A lysine on a surface loop marks this site on a bacterial enamine/imine deaminase. Its positive charge sits among small and nonpolar residues, with a tryptophan on a neighbouring loop, and the binder facing it was a 121-residue nanobody. All structures here were computed, and every effect on binding reflects a prediction model's judgement of the interface, not a measurement.

The target: MKQLISTPHATDWGDIPHSQGVAVPGLVFVSGQLGVDLETGKPAQGIHAQTEAVLRQIQAILEAAGCGMADVVKTNCYLTDRGRDYAGFNEIYRKFFPDPSAYPARVTVEVSALAPGCCIEIDAIAVRKIKER

The starting nanobody, numbered sequentially rather than by an antibody scheme: EVQLVESGGGTVQPGGSLRLSCEVSGTSIFIHSTGWDRQAPGKQRELVATINHTGRTYYADSVKGRFAISRDKDKNTVYLEMNNLKPEDTAVYYCDVFAAIRRTGEIEYSWGQGTQVTVSS

Backbone model:
């Protein structure tokens, strides 16, 4: 049995066939989030702002699922220009995962393209307590 | 295919007003974020104003209180009312759409060819 997760605090992609998040017993899967500034509805400017936008949206989806960033066990991180952006991405990433004893498992790779204007995309997997909430 | 055609630019004196129009085809502007950027010679392109699918607006600090963005559903057109224009507002103004395209499911970021606004004494 799966639960679809949705929140107005993350991007609404309309007819694109995806859910912001999907929960099953014990786990929450968060779709790849893009660096869209929710105030303007457009990609934020630069790797720092985009990474912050991505991670805030992941956080919002997890909160709608009844968990938080501390519950994340895996992130997959996709950059369009790893050489240019890896350091700036990490600088912001550390703000959202500040405990070095609890870092999620992670992959970071360079991809040939993301949505136009976007330089970073991150998806996540989090744990959630099995007993009734 | 999304196409955007800007119009309404021109030359005005400081303190003057202009209204820019952007006719959009290939998608509905009421399901996307649309807006205006501008680029002055030798400067980076900057955001001016946006309006999202719910009607919420955003303005750059440099234009707040002077510019207003709006939409017309029947004409599928985005407007930018520009009041109390200053020489610093001189630029090419571009209308844009950032959106998931319903027919294809693809995410697009498209803009037109631009319209020149010149504010000079």
């Amino acid at each position: 049995m799966k639960q679809l997760i949705s929140t107005p605090h993350a991007t609404d992609w309309g007819d694109i066939p995806h859910s912001q998040g999907v929960a099953v017993p014990g786990l929450v899967f968060v779709s790849g989030q893009l660096g869209v500034d929710l105030e303007t509805g457009k990609p934020a400017q630069g790797i720092h702002a985009q990474t912050e936008a991505v991670l805030r949206q992941i956080q919002a989806i997890l909160e709608a699922a009844g968990c938080g960033m501390a519950d994340v066990v895996k992130t997959n991180c996709y950059l369009t220009d790893r050489g240019r952006d890896y350091a700036g991405f990490n600088e912001i990433y550390r703000k959202f995962f500040p405990d070095p004893s609890a870092y999620p498992a992670r992959v970071t790779v360079e991809v040939s393209a993301l949505a136009p204007g976007c330089c970073i995309e991150i998806d996540a997997i989090a744990v959630r307590k099995i007993k009734e909430r | 295919e999304v196409q955007l055609v800007e119009s309404g630019g021109g030359t005005v004196q400081p303190g003057g007003s202009l209204r820019l129009s952007c006719e959009v085809s290939g998608t509905s502007i009421f399901i996307h974020s649309t807006g205006w950027d501008r680029q002055a010679p030798g400067k980076q392109r900057e955001l001016v104003a946006t309006i999202n699918h719910t009607g919420r607006t955003y303005y750059a600090d440099s234009v707040k209180g002077r510019f207003a963005i709006s939409r017309d559903k029947d004409k599928n057109t985005v407007y930018l009312e520009m009041n109390n224009l200053k020489p610093e507002d001189t630029a090419v103004y571009y209308c844009d759409v950032f959106a998931a395209i319903r027919r294809t499911g693809e995410i697009e970021y498209s803009w037109g060819q631009g319209t020149q606004v010149t504010v000079s004494s």

In the starting model, the lysine, K42, formed salt bridges with the nanobody's D37 and D96. CDR1 and CDR2 met the target's E39 to G41, while CDR3 reached across W13, I16 and P116. This design was the first template, meaning the best so far, on which each variant was built and against which it was judged.

R102D and Y109V, both in CDR3, gave a far poorer predicted binder. R102 had formed a salt bridge with the target's D15, and Y109 had rested on K42, P43 and P116. The variant had no reliable pose, but aspartate would put like charges together and valine would cover less surface. Either could explain the loss.

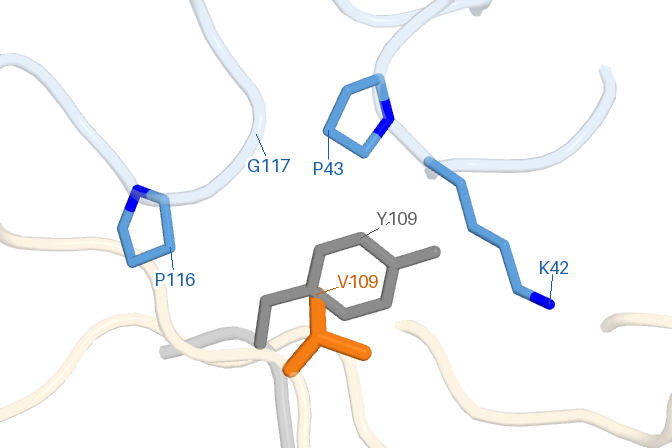
Y109V beside target K42, P43, P116 and G117, with the old side chain gray, the new one orange and target residues blue. In every panel, a dashed line is a polar contact in that particular model; only those that persist from model to model count as bonds in the text.

I107L, also in CDR3, was expected to hurt. The isoleucine had nestled against the target's W13, I16, A115 and P116, and with leucine the model could not place the nanobody confidently. The two are the same size but branch differently, which suggests that shape mattered in this template.

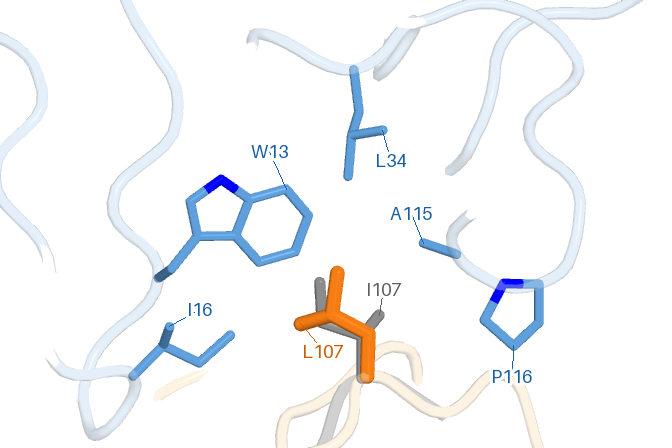
I107L with target W13, I16, L34, A115 and P116.

T50S and R56Q in CDR2, together with D96E in CDR3, made a much poorer predicted binder. T50 had hydrogen-bonded to the backbone of the target's T40 and pressed against T40 and K42, while R56 only brushed E39. No dependable pose emerged. Serine lacks threonine's methyl group, and glutamate may have shifted the charge that paired with K42, but the effects could not be separated.

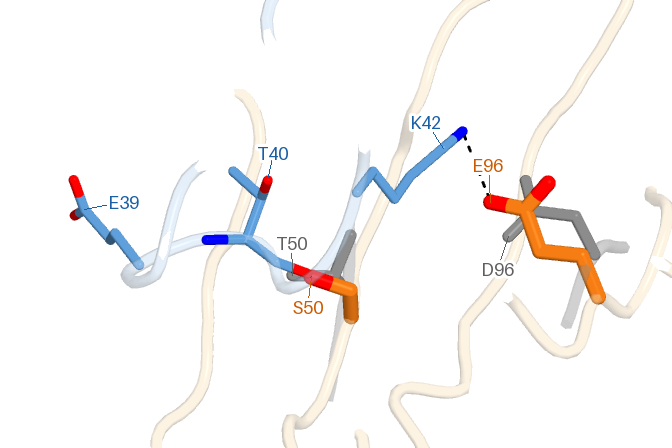
T50S and D96E with target E39, T40 and K42.

Pairing D96E with E108A in CDR3 was expected to hurt as well. E108 had merely grazed the target's P116, so suspicion falls more on D96, whose salt bridge to K42 may need the shorter acid. The pose was uncertain, however, and D96E was never tried alone.

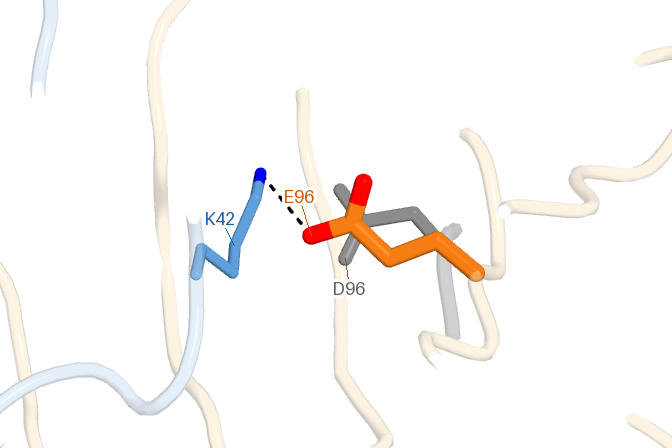
D96E with target K42.

With Y58F in CDR2 and G105T and Y109K in CDR3, the nanobody became a far poorer predicted binder. Y58 had lain against the target's E39 and T40, and G105 had just reached I16. The model found no convincing arrangement. Lysine at 109 would trade a ring for a positive charge near K42, though losing a hydroxyl at 58 or a flexible glycine at 105 could also have contributed.

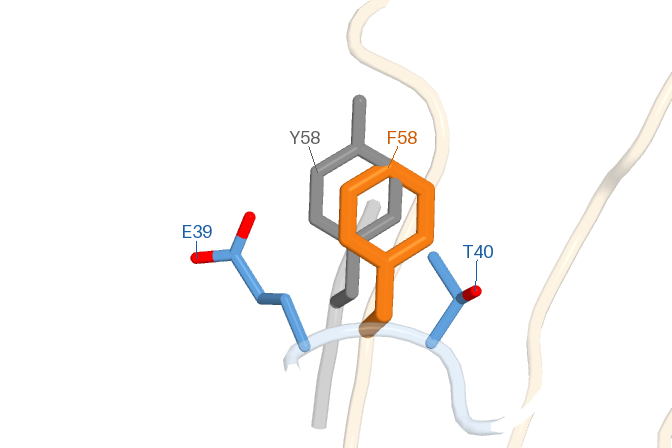
Y58F with target E39 and T40.

The CDR3 replacements D96S, F98K and Y109E were expected to hurt badly. F98 had sat among the target's W13, V36, K42 and P43. This variant, which had no trustworthy pose, removed an acid partner of K42 and put charges where two rings had covered largely nonpolar surface, both plausible costs.

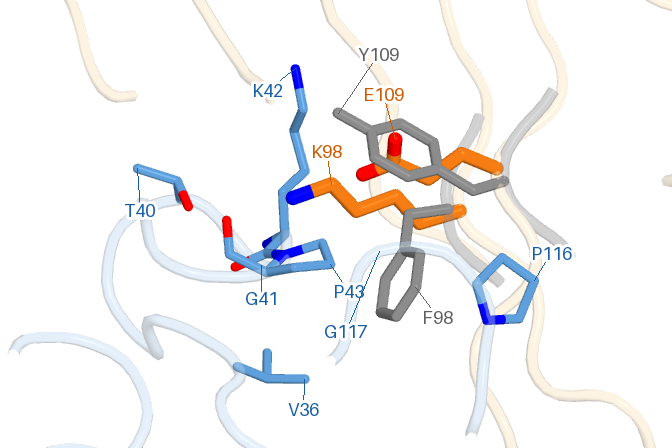
F98K and Y109E, laid onto the template's pose, with target V36, T40, G41, K42, P43, P116 and G117.

S33G in CDR1 was enough to give a much poorer predicted binder. The serine had fitted against the target's G41 and hydrogen-bonded to its backbone. Glycine has no side chain to offer and loosens a loop, which may be why the complex could no longer be placed with confidence.

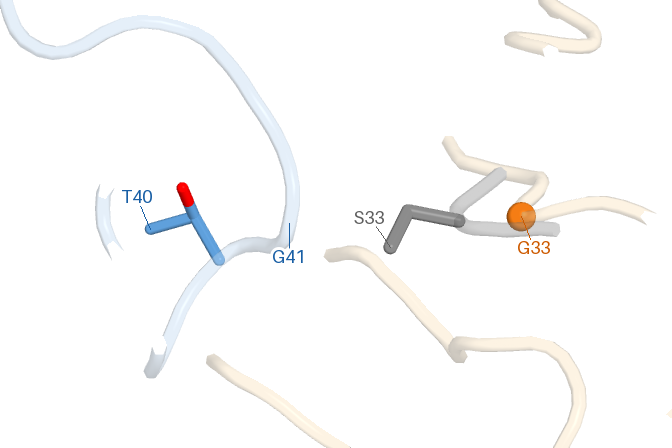
S33G with target T40 and G41.

Y109W in CDR3 produced a better predicted binder and became the template. Tryptophan kept the tyrosine's contacts with the target's K42, P43 and P116 and extended to G117. Proline rings and the hydrocarbon stem of lysine make good partners for an aromatic face, and the broader ring probably covered them more fully.

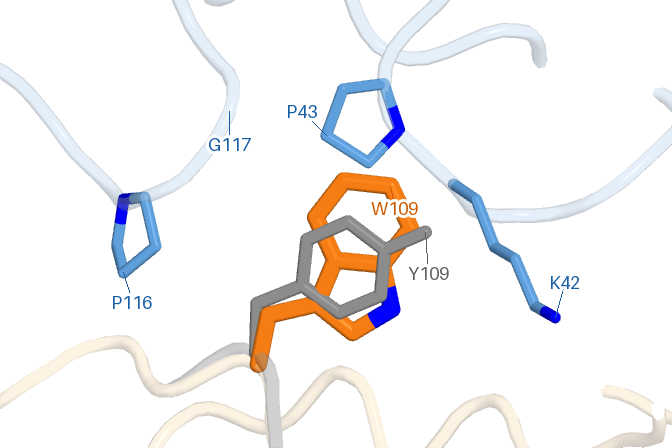
Y109W with target K42, P43, P116 and G117.

N52L in CDR2 and A100F in CDR3 were expected to help greatly, and both joined the template. N52 had made no steady contact, whereas leucine lightly touched the target from L38 to G41. Phenylalanine kept the alanine's contact with I16 and added D15. The nanobody's H32, in CDR1, also settled against the target's W13 and G41, hydrogen-bonding to the G41 backbone. Extra nonpolar bulk may have improved the overall seating, though neither replacement was tested alone.

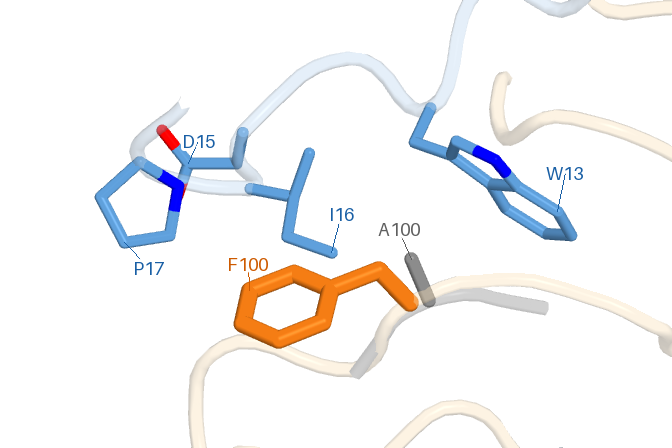
A100F with target W13, D15, I16 and P17.

Combining S28F in CDR1, Y58W in CDR2 and I107L in CDR3 gave a better predicted binder, and all three were carried forward. Position 28 had no steady contact before or after. W58 lay on the target's E39 and T40 as tyrosine had, and L107 kept W13 and P116 but let go of I16 and A115.

Elsewhere, the nanobody's F30 gained contact with D12, W13 and G14, while its F98 left K42 and hydrogen bonds from its H32 to G41 and its H53 to D12 disappeared. These mixed shifts do not identify a cause. I107L had been unfavorable alone in the starting design, so its surroundings may have changed its effect, or its companions outweighed it.

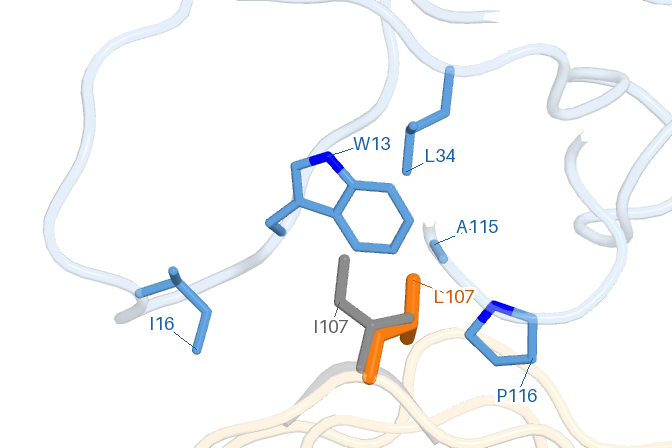
I107L with target W13, I16, L34, A115 and P116.

S33R in CDR1 with T50L in CDR2 was expected to hurt severely. By now S33 hydrogen-bonded to the target's K42 as well as G41, and T50 still bonded to the T40 backbone. No credible pose remained. Both replacements removed a small hydroxyl-bearing side chain, and arginine would bring bulk and positive charge close to K42.

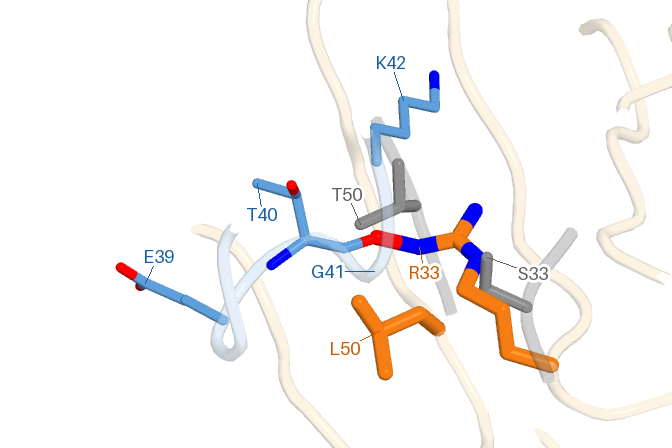
S33R and T50L with target E39, T40, G41 and K42.

F98T in CDR3 left a far poorer predicted binder. Threonine gained a hydrogen bond to the target's K42 but gave up the ring's contacts with W13, V36 and P43. The nanobody's L107 picked up A115, while its F30 lost D12 and its S33 lost part of its hold on G41 and K42. A new polar bond apparently could not pay for vacating this nonpolar patch.

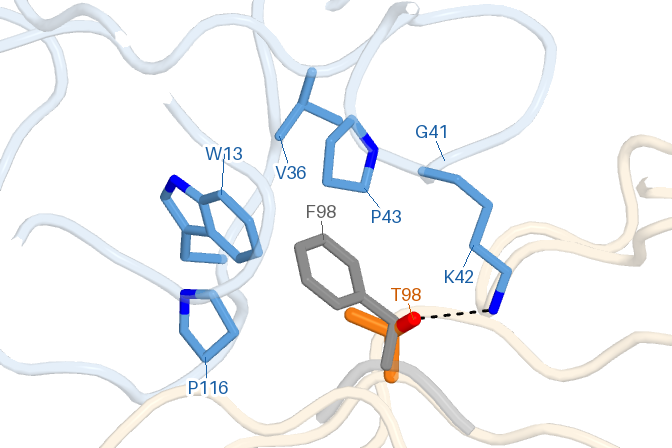
F98T with target W13, V36, G41, K42, P43 and P116.

The adjacent CDR3 replacements V97T and F98R were expected to hurt heavily. V97 had only skimmed the target's K42, and the variant's pose was unresolved. Arginine would put a charge into the patch F98 had filled, consistent with a need for the ring, although V97T may have played a part.

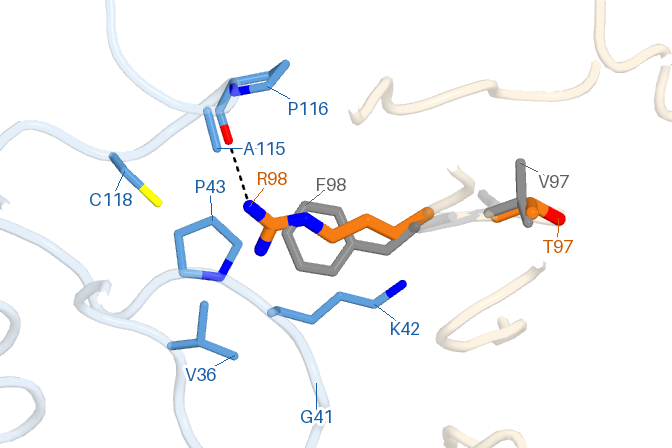
F98R and V97T with target V36, G41, K42, P43, A115, P116 and C118.

F100N in CDR3 yielded a poorer predicted binder. In this template F100 touched the target's W13 and I16, and asparagine kept only I16. The nanobody's F98 regained K42 but lost W13, and its H32 slipped off G41. The ring at 100 seems to have helped hold the nanobody's aromatic residues around the tryptophan.

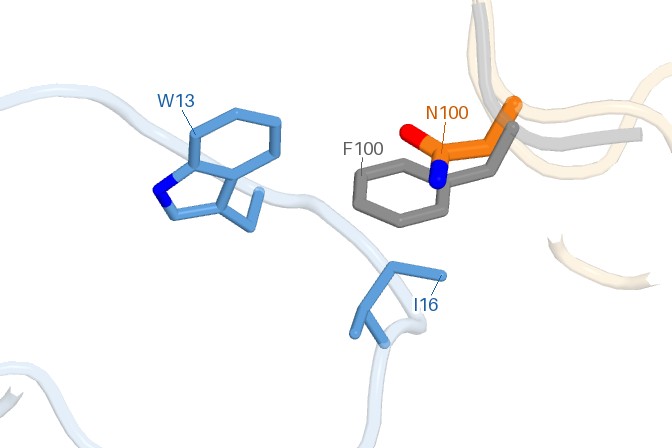
F100N with target W13 and I16.

G35E in CDR1 and W58R in CDR2 made for a much poorer predicted binder, without a well-defined pose. G35 had been in slight contact with the target's K42, and W58 had covered E39 and T40. Although both new charges look complementary to their target neighbours, glutamate may not have fitted in a glycine's space, and arginine may have been a poor substitute for the broad ring.

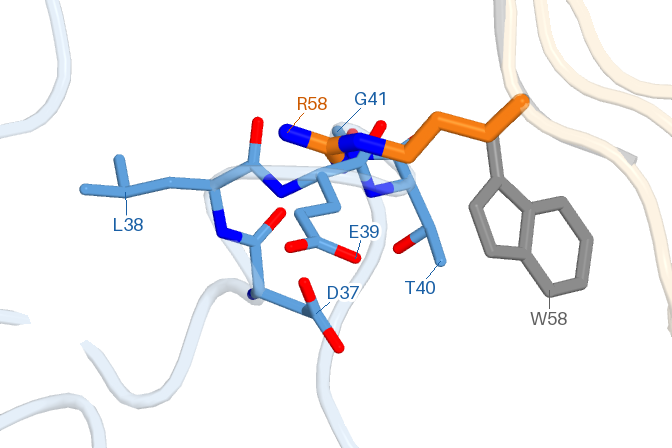
W58R, laid onto the template's pose, with target D37, L38, E39, T40 and G41.

The best design overall carried S28F, N52L, Y58W, A100F, I107L and Y109W. It was a far better predicted binder than the start, with a confidently modelled interface.

Its sequence: EVQLVESGGGTVQPGGSLRLSCEVSGTFIFIHSTGWDRQAPGKQRELVATILHTGRTWYADSVKGRFAISRDKDKNTVYLEMNNLKPEDTAVYYCDVFAFIRRTGELEWSWGQGTQVTVSS

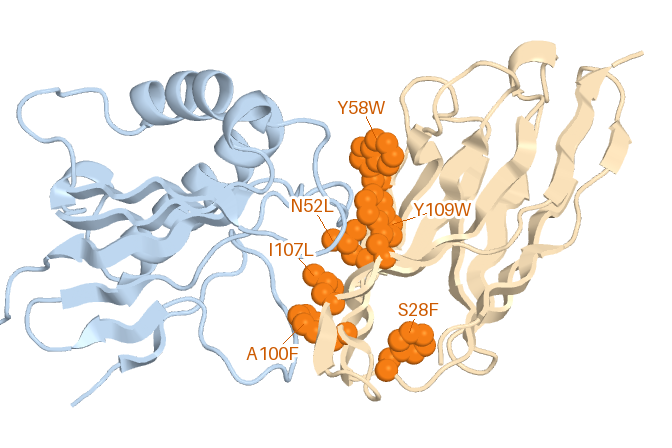
The final complex, with the target pale blue, the nanobody pale orange and the side chains that differ from the start as orange spheres.

The predictions favor small polar side chains along the target's T40 to K42 stretch: serine at nanobody position 33 and, less certainly, threonine at 50, both bonding to backbone, with aspartate at 96 pairing with K42. Around that core they favor broad nonpolar surfaces. F98 covers the target's W13, V36 and P43, F100 meets W13 and I16, and W109 spans K42, P43, P116 and G117. The nanobody's F30, H32 and L107 also surround W13, and an aromatic ring at 58 lies over E39 and T40.

They argue against removing the serine at 33 or replacing the rings at 98 and 100 with small polar residues. Variants that put charges at 58, 98 or 109 also fared poorly, though always alongside other replacements. Even a swap as mild as isoleucine to leucine is best judged in the design that will carry it.